Substitutions in a nanobody directed at ribosomal protein bS6

Target, small ribosomal subunit protein bS6 from a Nitrospinota bacterium: MPKYECVYIVEPEKTEDQVVQITNDLKAFVEKEGGTVEHIEQWGKKKNAYTIGKSRYGYYTLMHYTVTGPTVAKIERNLNLNESVLKFITVNHNPQTLLRPSSEVPSTYGNKEGGGGRY

Starting nanobody: QVQLVESGGGLVQAGGSLRLSCAASGFTDGLLIMHWYRQAPGKEREWVAAILDDGGSTHYADSVKGRFTISRDNAKNTVYLQMNSLKPEDTAVYYCNVLNFGIGGEAGSYWGQGTQVTVSA

Predicted structure:
Amino acid sequence: MPKYECVYIVEPEKTEDQVVQITNDLKAFVEKEGGTVEHIEQWGKKKNAYTIGKSRYGYYTLMHYTVTGPTVAKIERNLNLNESVLKFITVNHNPQTLLRPSSEVPSTYGNKEGGGGRY
Amino acid sequence: QVQLVESGGGLVQAGGSLRLSCAASGFTDGLLIMHWYRQAPGKEREWVAAILDDGGSTHYADSVKGRFTISRDNAKNTVYLQMNSLKPEDTAVYYCNVLNFGIGGEAGSYWGQGTQVTVSA
């Protein structure tokens, strides 16, 4: 089963206990969908280089999980529906290369034409 | 356009040190998180360390805490991994990874080509 990293940012108005609860709820959702949460890092409240939402602050959490590829979309929808989550990015730890043994493997991760930016 | 170039890998004896560099270019304005990952032969790629775009908060996997130090030169858009007290189990290809949260809608995750580190007994 593929392993993923998600880094997500929670609005700064939350308490630390509320941030932990959001993380625990996400963990429970991943497990409900048949996945395993392998690592969580609560990076705490950080001052961003730029404003995200209404503030330059946000709570950063790193989560590593193992799920099937289709389950990632459900996790990302869960994060999108959470009004407390300002932004997130999901990374496949091992980008697929086996089906494309060419010099252009995997251009969507390292050398996106037009600078990426798909949501 | 976006490019990440790792360097500084090589062969070193156990107990030795190496410093890896990852030069990043082509990024637009955005919130960046820079990582090091590594992949040993026949194993899954694993996260090693992160440095945030908040003046340099750092985070490490348990397997490298106290031995590795991630750092960043914002003027050069370069991230470093100082690896001390190296062990044979640190042998891997080391990858730079950058998360760009963007400002106006361009978010992405980017990988470098990797640099080989070999630690001999």

The starting nanobody lies across the target's beta sheet. CDR2 and neighboring residues cover target Trp43, Lys46 and Tyr60, while CDR3 reaches a hydrophobic patch of target Val7, Ile9, Ile89 and Val91. CDR1 meets the loop carrying target Tyr50, and the framework contacts target Glu5, His64 and His93. All structures and binding outcomes here are computed, and none has been measured experimentally.

Numbering is sequential along each chain and follows no antibody scheme. Residues belong to the nanobody unless marked as the target's. Each step modifies the parent, meaning the best design so far.

Step 1. Against the parent, Asp29Glu likely ties on binding. In CDR1, Asp29 rests against target Tyr50, whereas the longer Glu finds no stable partner and the pose shifts. That contact appears to contribute little. The parent stays.

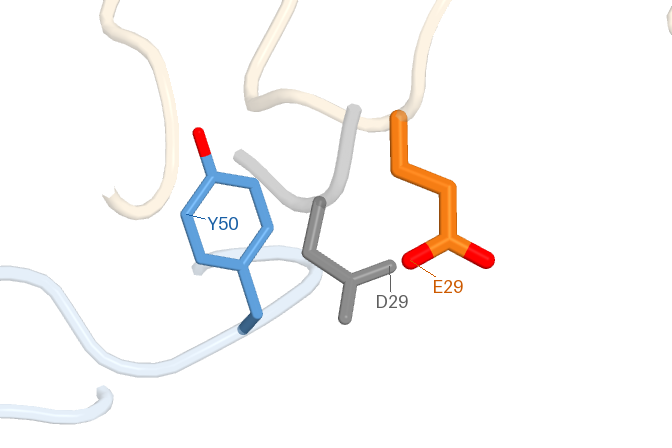
Asp29Glu near target Tyr50, with the old side chain gray, the new one orange and target residues blue. Here and below, any dashes link polar atoms that lie close in one sampled model; the description keeps to bonds found in a majority of the models.

Step 2. All told, the Ser57Glu/Tyr110Phe variant is predicted to bind more weakly and is dropped. In CDR2, the Ser57 hydrogen bond to target Lys46 becomes a salt bridge; CDR3 position 110 has no steady contact either way. The nanobody moves, and Ile33 and Leu52 leave target Tyr60. An exposed charge pair may not repay that lost packing.

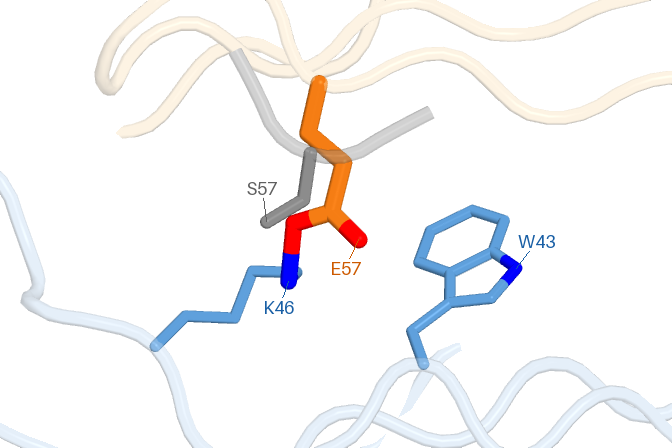
Ser57Glu with target Trp43 and Lys46.

Step 3. The Ile33Trp/His59Tyr/Tyr110Gln variant is set against the parent, and its computed binding is far inferior. In the parent, CDR1 Ile33 touches target Trp43 and Tyr60, CDR2 His59 touches target Trp43, and Tyr110 is free. The variant cannot be placed reliably and is discarded. Larger rings may crowd target Trp43, but no contacts are available to test that idea.

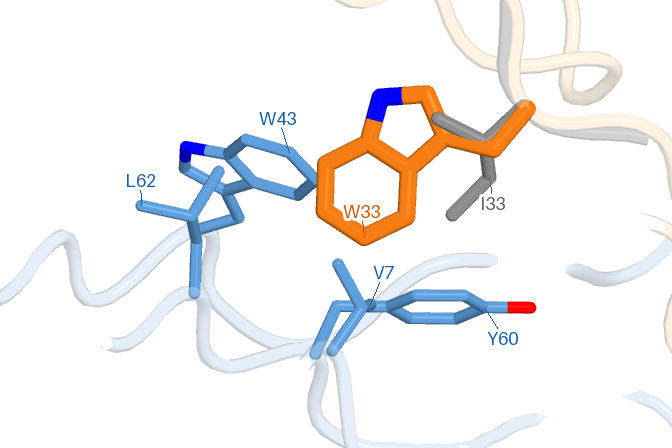
Ile33Trp laid onto the parent's pose, with target Val7, Trp43, Tyr60 and Leu62.

Step 4. Against the target, the His35Lys/Phe101Ile/Gly108Ala variant is predicted to perform worse than the parent, which stays. CDR1 Lys35 turns a hydrogen bond with target Glu5 into a salt bridge. In CDR3, Phe101 contacts target Val7, Ile9, Lys87, Phe88 and Ile89, but Ile101 retains only target Lys87. Ala108 loses a faint contact with target Ile89. The short, branched Ile plausibly cannot reach across the patch, though its effect is not isolated.

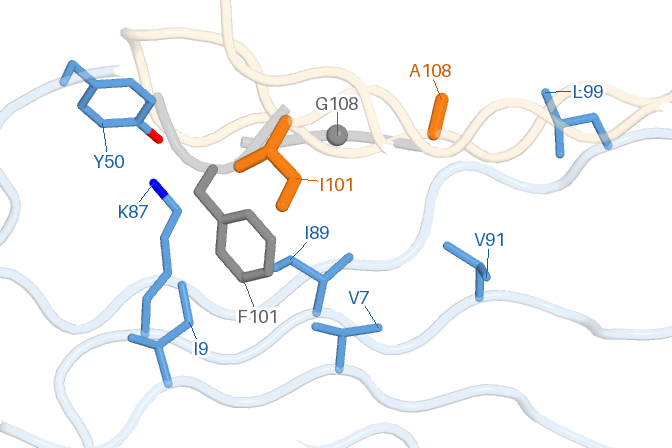
Phe101Ile and Gly108Ala with target Val7, Ile9, Lys87, Ile89 and Val91.

Step 5. For the binder carrying Phe101Met, the modeled association is favored over the parent's. Met keeps target Val7, Ile9 and Ile89 while releasing target Lys87 and Phe88. As the pose adjusts, framework Glu44 forms a salt bridge with target Lys3, and Ile103 reaches target Lys87. A long, flexible side chain may fill the patch while letting the rest of the nanobody settle. This variant becomes the parent.

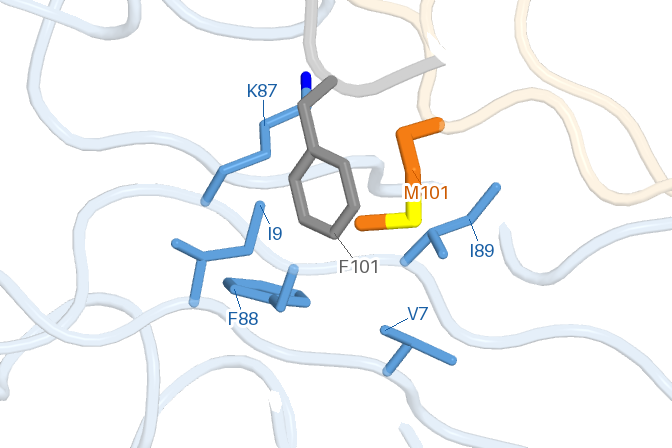
Phe101Met with target Val7, Ile9, Lys87, Phe88 and Ile89.

Step 6. Against the parent, Asp29Tyr/His35Trp/Ser109Gln likely loses on binding and is not kept. Trp35 still touches target Trp43 and adds target Leu62, but gives up the hydrogen bond to target Glu5. Position 29 still grazes target Tyr50, and CDR3 position 109 still meets target Val91. Leu99 loses target Val7, suggesting that the added bulk disturbs neighboring packing.

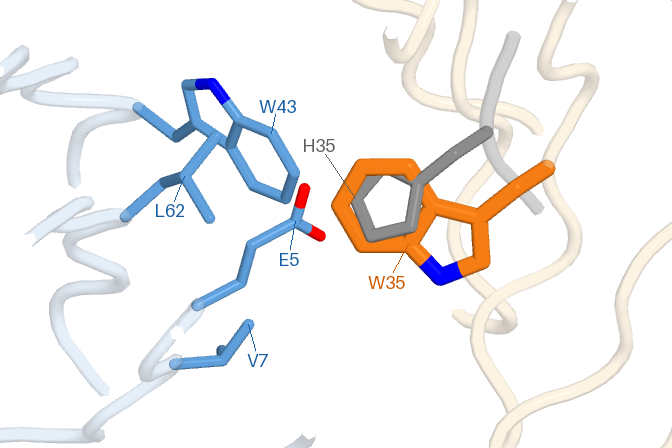
His35Trp with target Glu5, Val7, Trp43 and Leu62.

Step 7. All told, the Gly30Ser/Leu31Arg variant is expected to bind much more weakly, so the parent stays. In CDR1, Ser30 lacks the backbone hydrogen bond that Gly made to target Tyr50. Arg31 bonds to the backbone of target Lys47 and touches target Ala49, abandoning Leu's contacts with target Asn48 and Tyr60. Leu52 also leaves target Tyr60 as the pose changes. Nonpolar cover of that ring may matter more than the new bond.

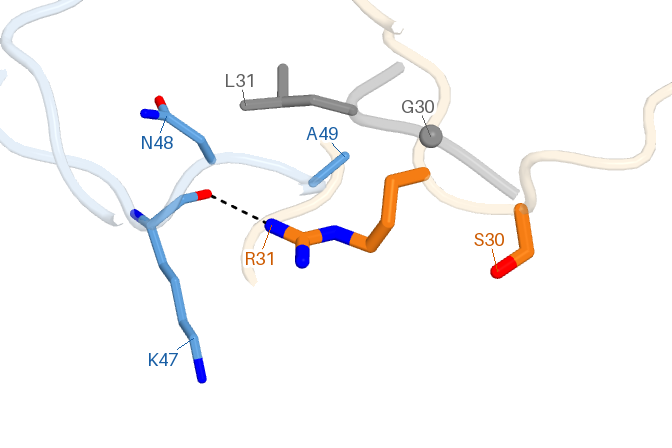
Leu31Arg and Gly30Ser with target Lys47, Asn48 and Ala49, the old binder laid onto the new pose.

Step 8. The Leu52Phe/Asp53Ala variant is set against the parent, and its predicted binding is superior. In CDR2, Phe52 keeps Leu's partners, target Trp43, Lys46 and Tyr60, and a flat ring may fit those aromatics and the lysine stem better. Ala53 drops a marginal contact with target Ala49. Asp54 now hydrogen-bonds to that residue's backbone and Ser57 to target Lys46, although His35 loses its bond to target Glu5. Both substitutions carry forward, their contributions unseparated.

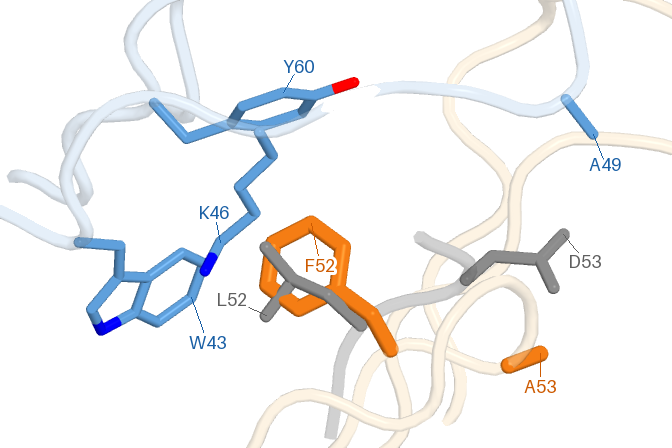
Leu52Phe and Asp53Ala with target Trp43, Lys46, Ala49 and Tyr60.

Step 9. Against the target, the Gly108Arg variant is predicted to perform far worse than the parent. Gly108 only brushes target Ile89 and Pro101, while Arg forms a salt bridge with target Glu104. The pose shifts, separating Leu31 from target Asn48 and breaking the Asp54 bond to target Ala49. This CDR3 position may need glycine's small size or backbone freedom, and Gly stays.

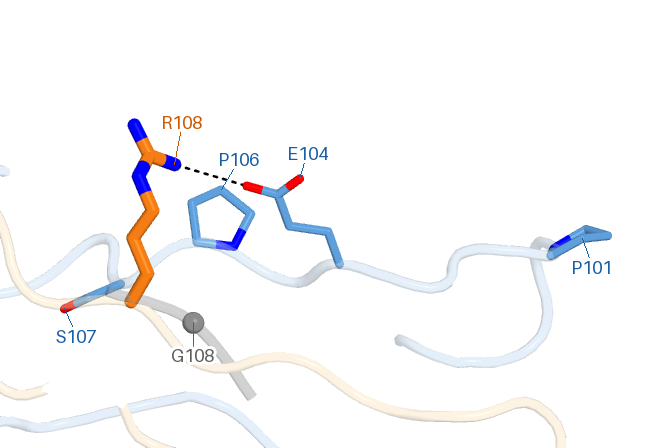
Gly108Arg with target Pro101, Glu104, Pro106 and Ser107.

Step 10. For the binder carrying Phe52Asp/Ser57Glu, the computed association is strongly disfavored relative to the parent's. Both acids form salt bridges with target Lys46, but position 52 loses target Trp43 and Tyr60, and framework Tyr37 loses its hydrogen bond to target His64. As in step 2, charge pairing seems a poor exchange for covering the aromatic surface. Neither substitution is kept.

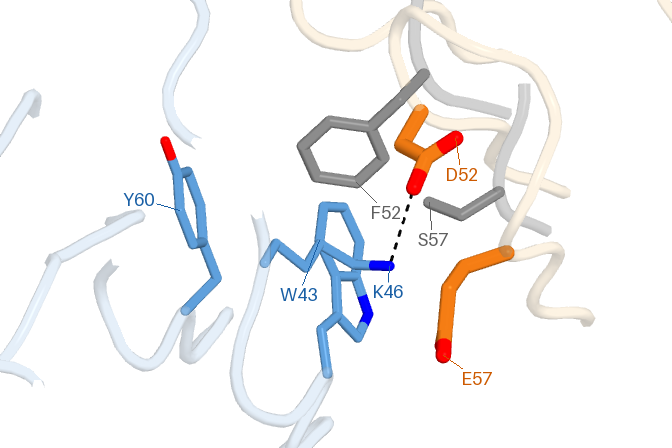
Phe52Asp and Ser57Glu with target Trp43, Lys46 and Tyr60.

Step 11. Against the parent, Asp54Glu/Glu106Pro/Gly108Arg likely loses on binding by a wide margin and is dropped. CDR2 Glu54 touches target Ala49 without Asp's hydrogen bond. CDR3 position 106 has no steady partner before or after, and Arg108 only skims target Ile89, Pro106 and Ser107. Tyr37 again leaves target His64. Given step 9, Arg108 could account for the result without implicating the others.

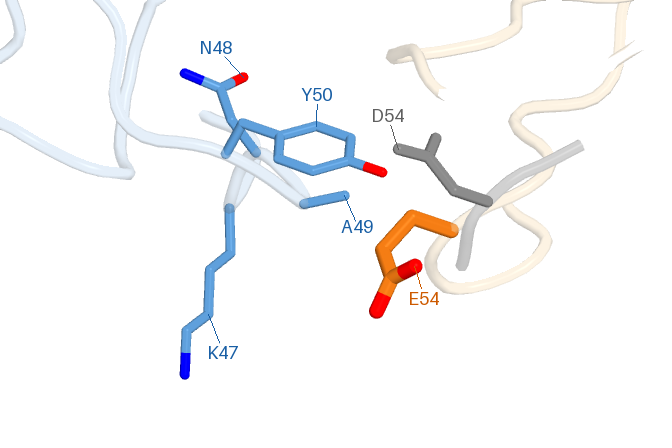
Asp54Glu with target Lys47, Asn48, Ala49 and Tyr50.

Step 12. All told, the Met101Phe/Gly102Pro/Ile103Val variant is predicted to bind far more weakly, and the parent stays. Phe101 touches target Lys87 and Ile89 but misses Met's other partners, target Val7 and Ile9. Positions 101 and 102 make backbone hydrogen bonds to target Tyr50. Val103 keeps that tyrosine but loses target Ile52 and Lys87. The stiffer CDR3 appears drawn off the hydrophobic patch, and Tyr37 also loses target His64.

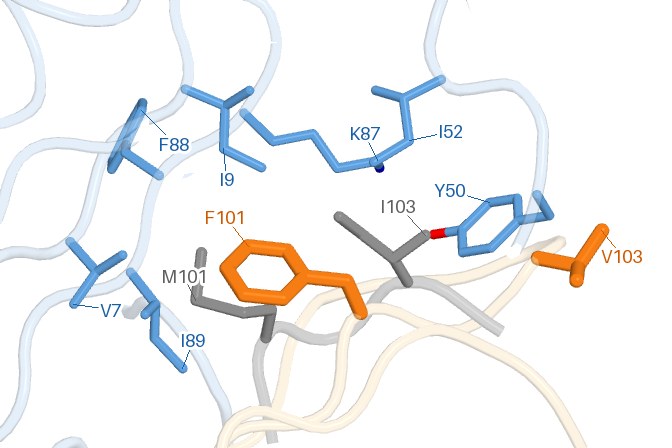
Met101Phe and Ile103Val with target Val7, Ile9, Tyr50, Ile52, Lys87 and Ile89.

Step 13. The Ala107Gly variant is set against the parent, and its modeled binding is essentially indistinguishable. In CDR3, Ala107 lightly touches target Ile89; Gly does likewise and also grazes target Tyr119. The methyl group seems dispensable, and the parent is unchanged.

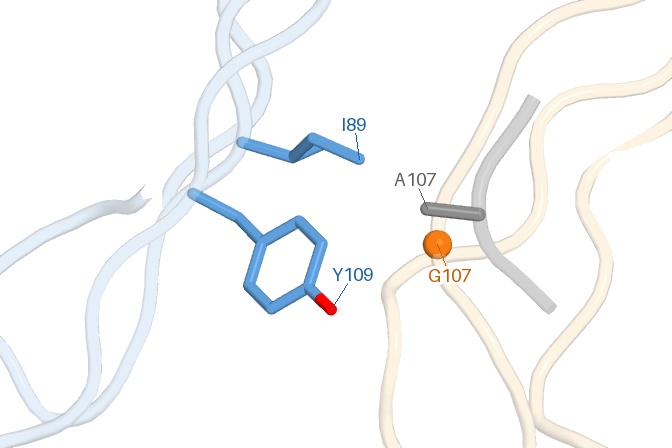
Ala107Gly with target Ile89 and Tyr109.

Step 14. Against the target, the Asp54Glu/Ile103Arg/Ala107Gly variant is predicted to perform better than the parent and replaces it. Glu54 keeps contact with target Ala49 without the hydrogen bond. Arg103 stays against target Tyr50, a ring suited to its flat, charged group, and releases target Ile52 and Lys87. In the shifted pose, backbone hydrogen bonds join Gly107 to target Thr108 and Met101 to target Lys87, while Leu31 gains target Tyr50. Ala107Gly alone made no clear difference, so the predicted gain probably involves the other substitutions or the combination.

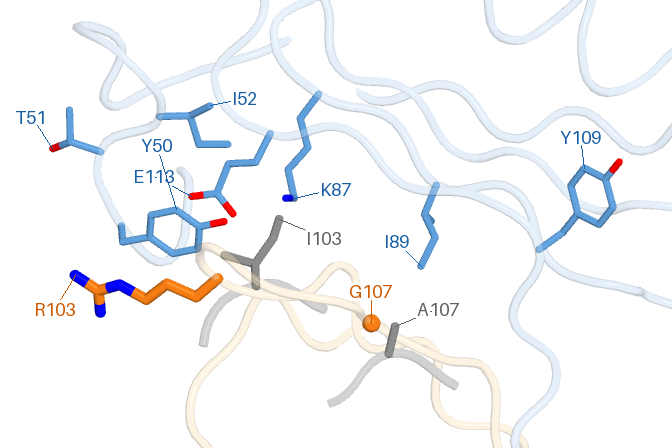
Ile103Arg and Ala107Gly with target Tyr50, Ile52, Lys87, Ile89 and Glu113.

Step 15. For the binder carrying Phe52Trp, the predicted association is strongly disfavored relative to the parent's. Trp retains target Trp43, Lys46 and Tyr60, yet Ala50 loses target Trp43 and Tyr37 loses target His64. The larger ring may wedge the neighboring surfaces apart. Phe stays.

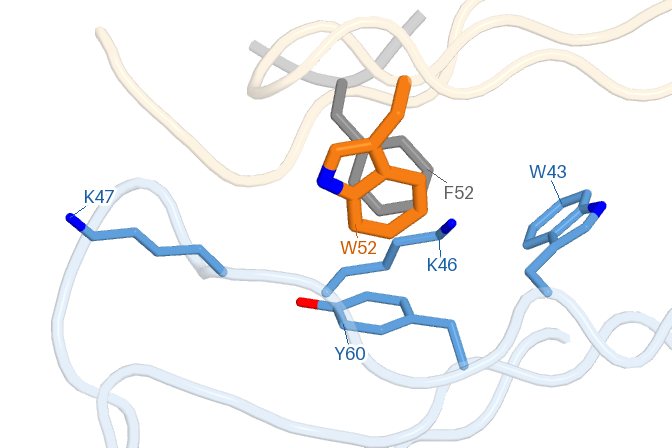
Phe52Trp with target Trp43, Lys46, Lys47 and Tyr60.

Step 16. Against the parent, Gly30Phe/Gly102Glu/Arg103Tyr likely loses heavily on binding and is discarded. Phe30 trades a slight contact with target Ala49 for target Tyr50. Glu102 lies against the same tyrosine but lacks Gly's backbone bond to it, and Tyr103 loses Arg's contact altogether. Gly104 parts from target Glu113, and Tyr37 from target His64. New side chains crowding around the tyrosine may displace the loops.

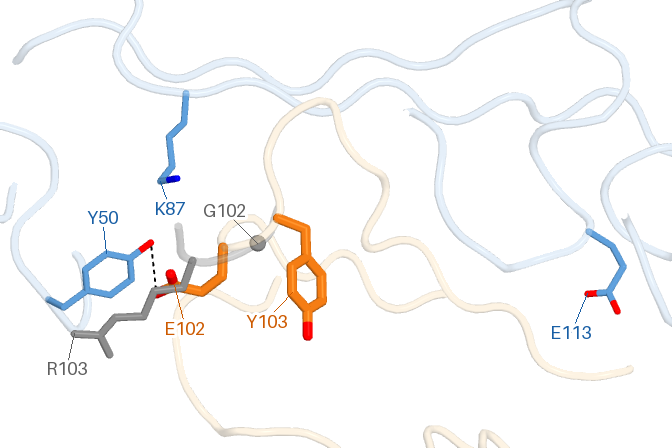
Gly102Glu and Arg103Tyr with target Tyr50, Lys87 and Glu113.

Step 17. All told, the Gly105His/Gly107Ser variant is predicted to bind about as well as the parent, which stays. These CDR3 positions lose their backbone hydrogen bonds to target Asn111 and Thr108, respectively, and Ser107 only grazes target Ile89. Bonds from Gly102 to target Tyr50 and Gly104 to target Glu113 also disappear. The tie suggests that these peripheral bonds add little.

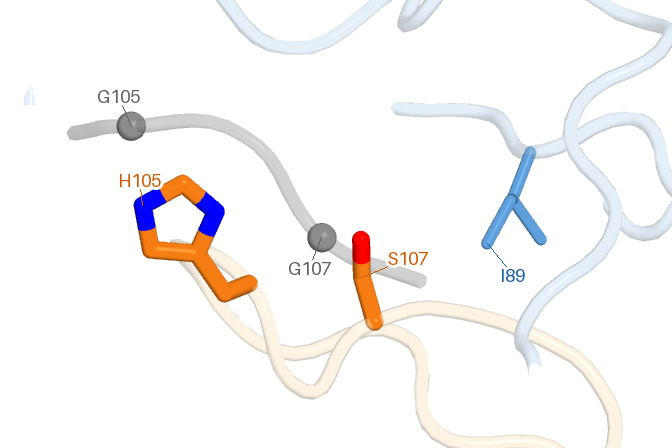
Gly107Ser and Gly105His with target Ile89.

Step 18. The Met101Phe/Gly104Ser/Gly107Pro variant is set against the parent, and its computed binding is far inferior. Phe101 keeps Met's packing partners but loses the backbone bond to target Lys87. Positions 104, 105 and 107 lose their bonds to target Glu113, Asn111 and Thr108, respectively. Those bonds also vanished in step 17, so they do not explain this result. A less flexible loop and the return of Phe are plausible causes. The parent stays.

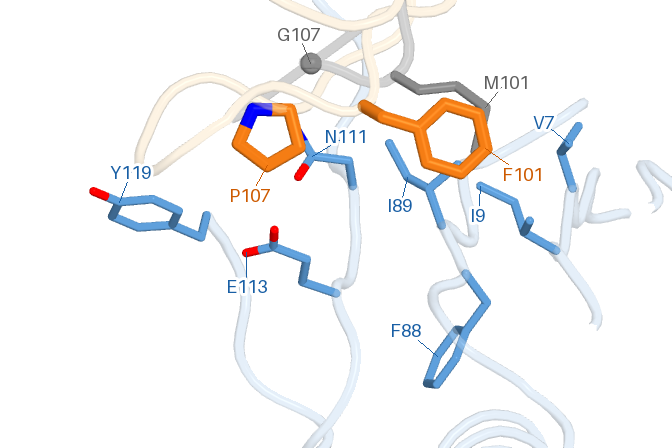
Met101Phe and Gly107Pro with target Val7, Ile9, Phe88, Ile89, Asn111 and Glu113.

The best design is the step 14 variant, carrying Leu52Phe/Asp53Ala/Asp54Glu/Phe101Met/Ile103Arg/Ala107Gly. Its interface is modeled with confidence, and it is predicted to bind far better than the starting nanobody.

Final nanobody: QVQLVESGGGLVQAGGSLRLSCAASGFTDGLLIMHWYRQAPGKEREWVAAIFAEGGSTHYADSVKGRFTISRDNAKNTVYLQMNSLKPEDTAVYYCNVLNMGRGGEGGSYWGQGTQVTVSA

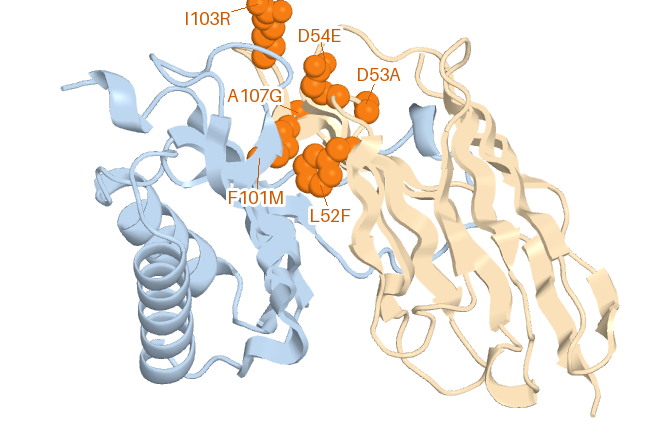
The final complex, with the target pale blue, the nanobody pale orange and side chains that differ from the start shown as orange spheres.

The predictions favor a binder that covers two nonpolar regions without disturbing the framework's fit. Over target Val7, Ile9 and Ile89, they favor flexible, hydrophobic Met at 101, supported by Leu99; this is the only improvement traced to a single substitution. Over target Trp43, Tyr60 and the stem of target Lys46, they favor Phe at 52, introduced together with Ala53. Leu is workable at 52, while Trp appears too large and Asp too polar.

Around these regions, the favored design keeps Leu31, Ile33 and His35, offers target Lys46 a neutral hydrogen bond from Ser57, and places Arg103 against target Tyr50. The contact between Tyr37 and target His64 is worth preserving, since its loss repeatedly accompanies large predicted declines. Gly is favored at 108, whereas 105 and 107 tolerate some change.

The predictions argue against extra bulk beside target Trp43 and against salt bridges gained at the expense of packing. Proline in CDR3 and replacements of Gly30 or Gly102 also fare poorly, though each is tested only alongside other substitutions.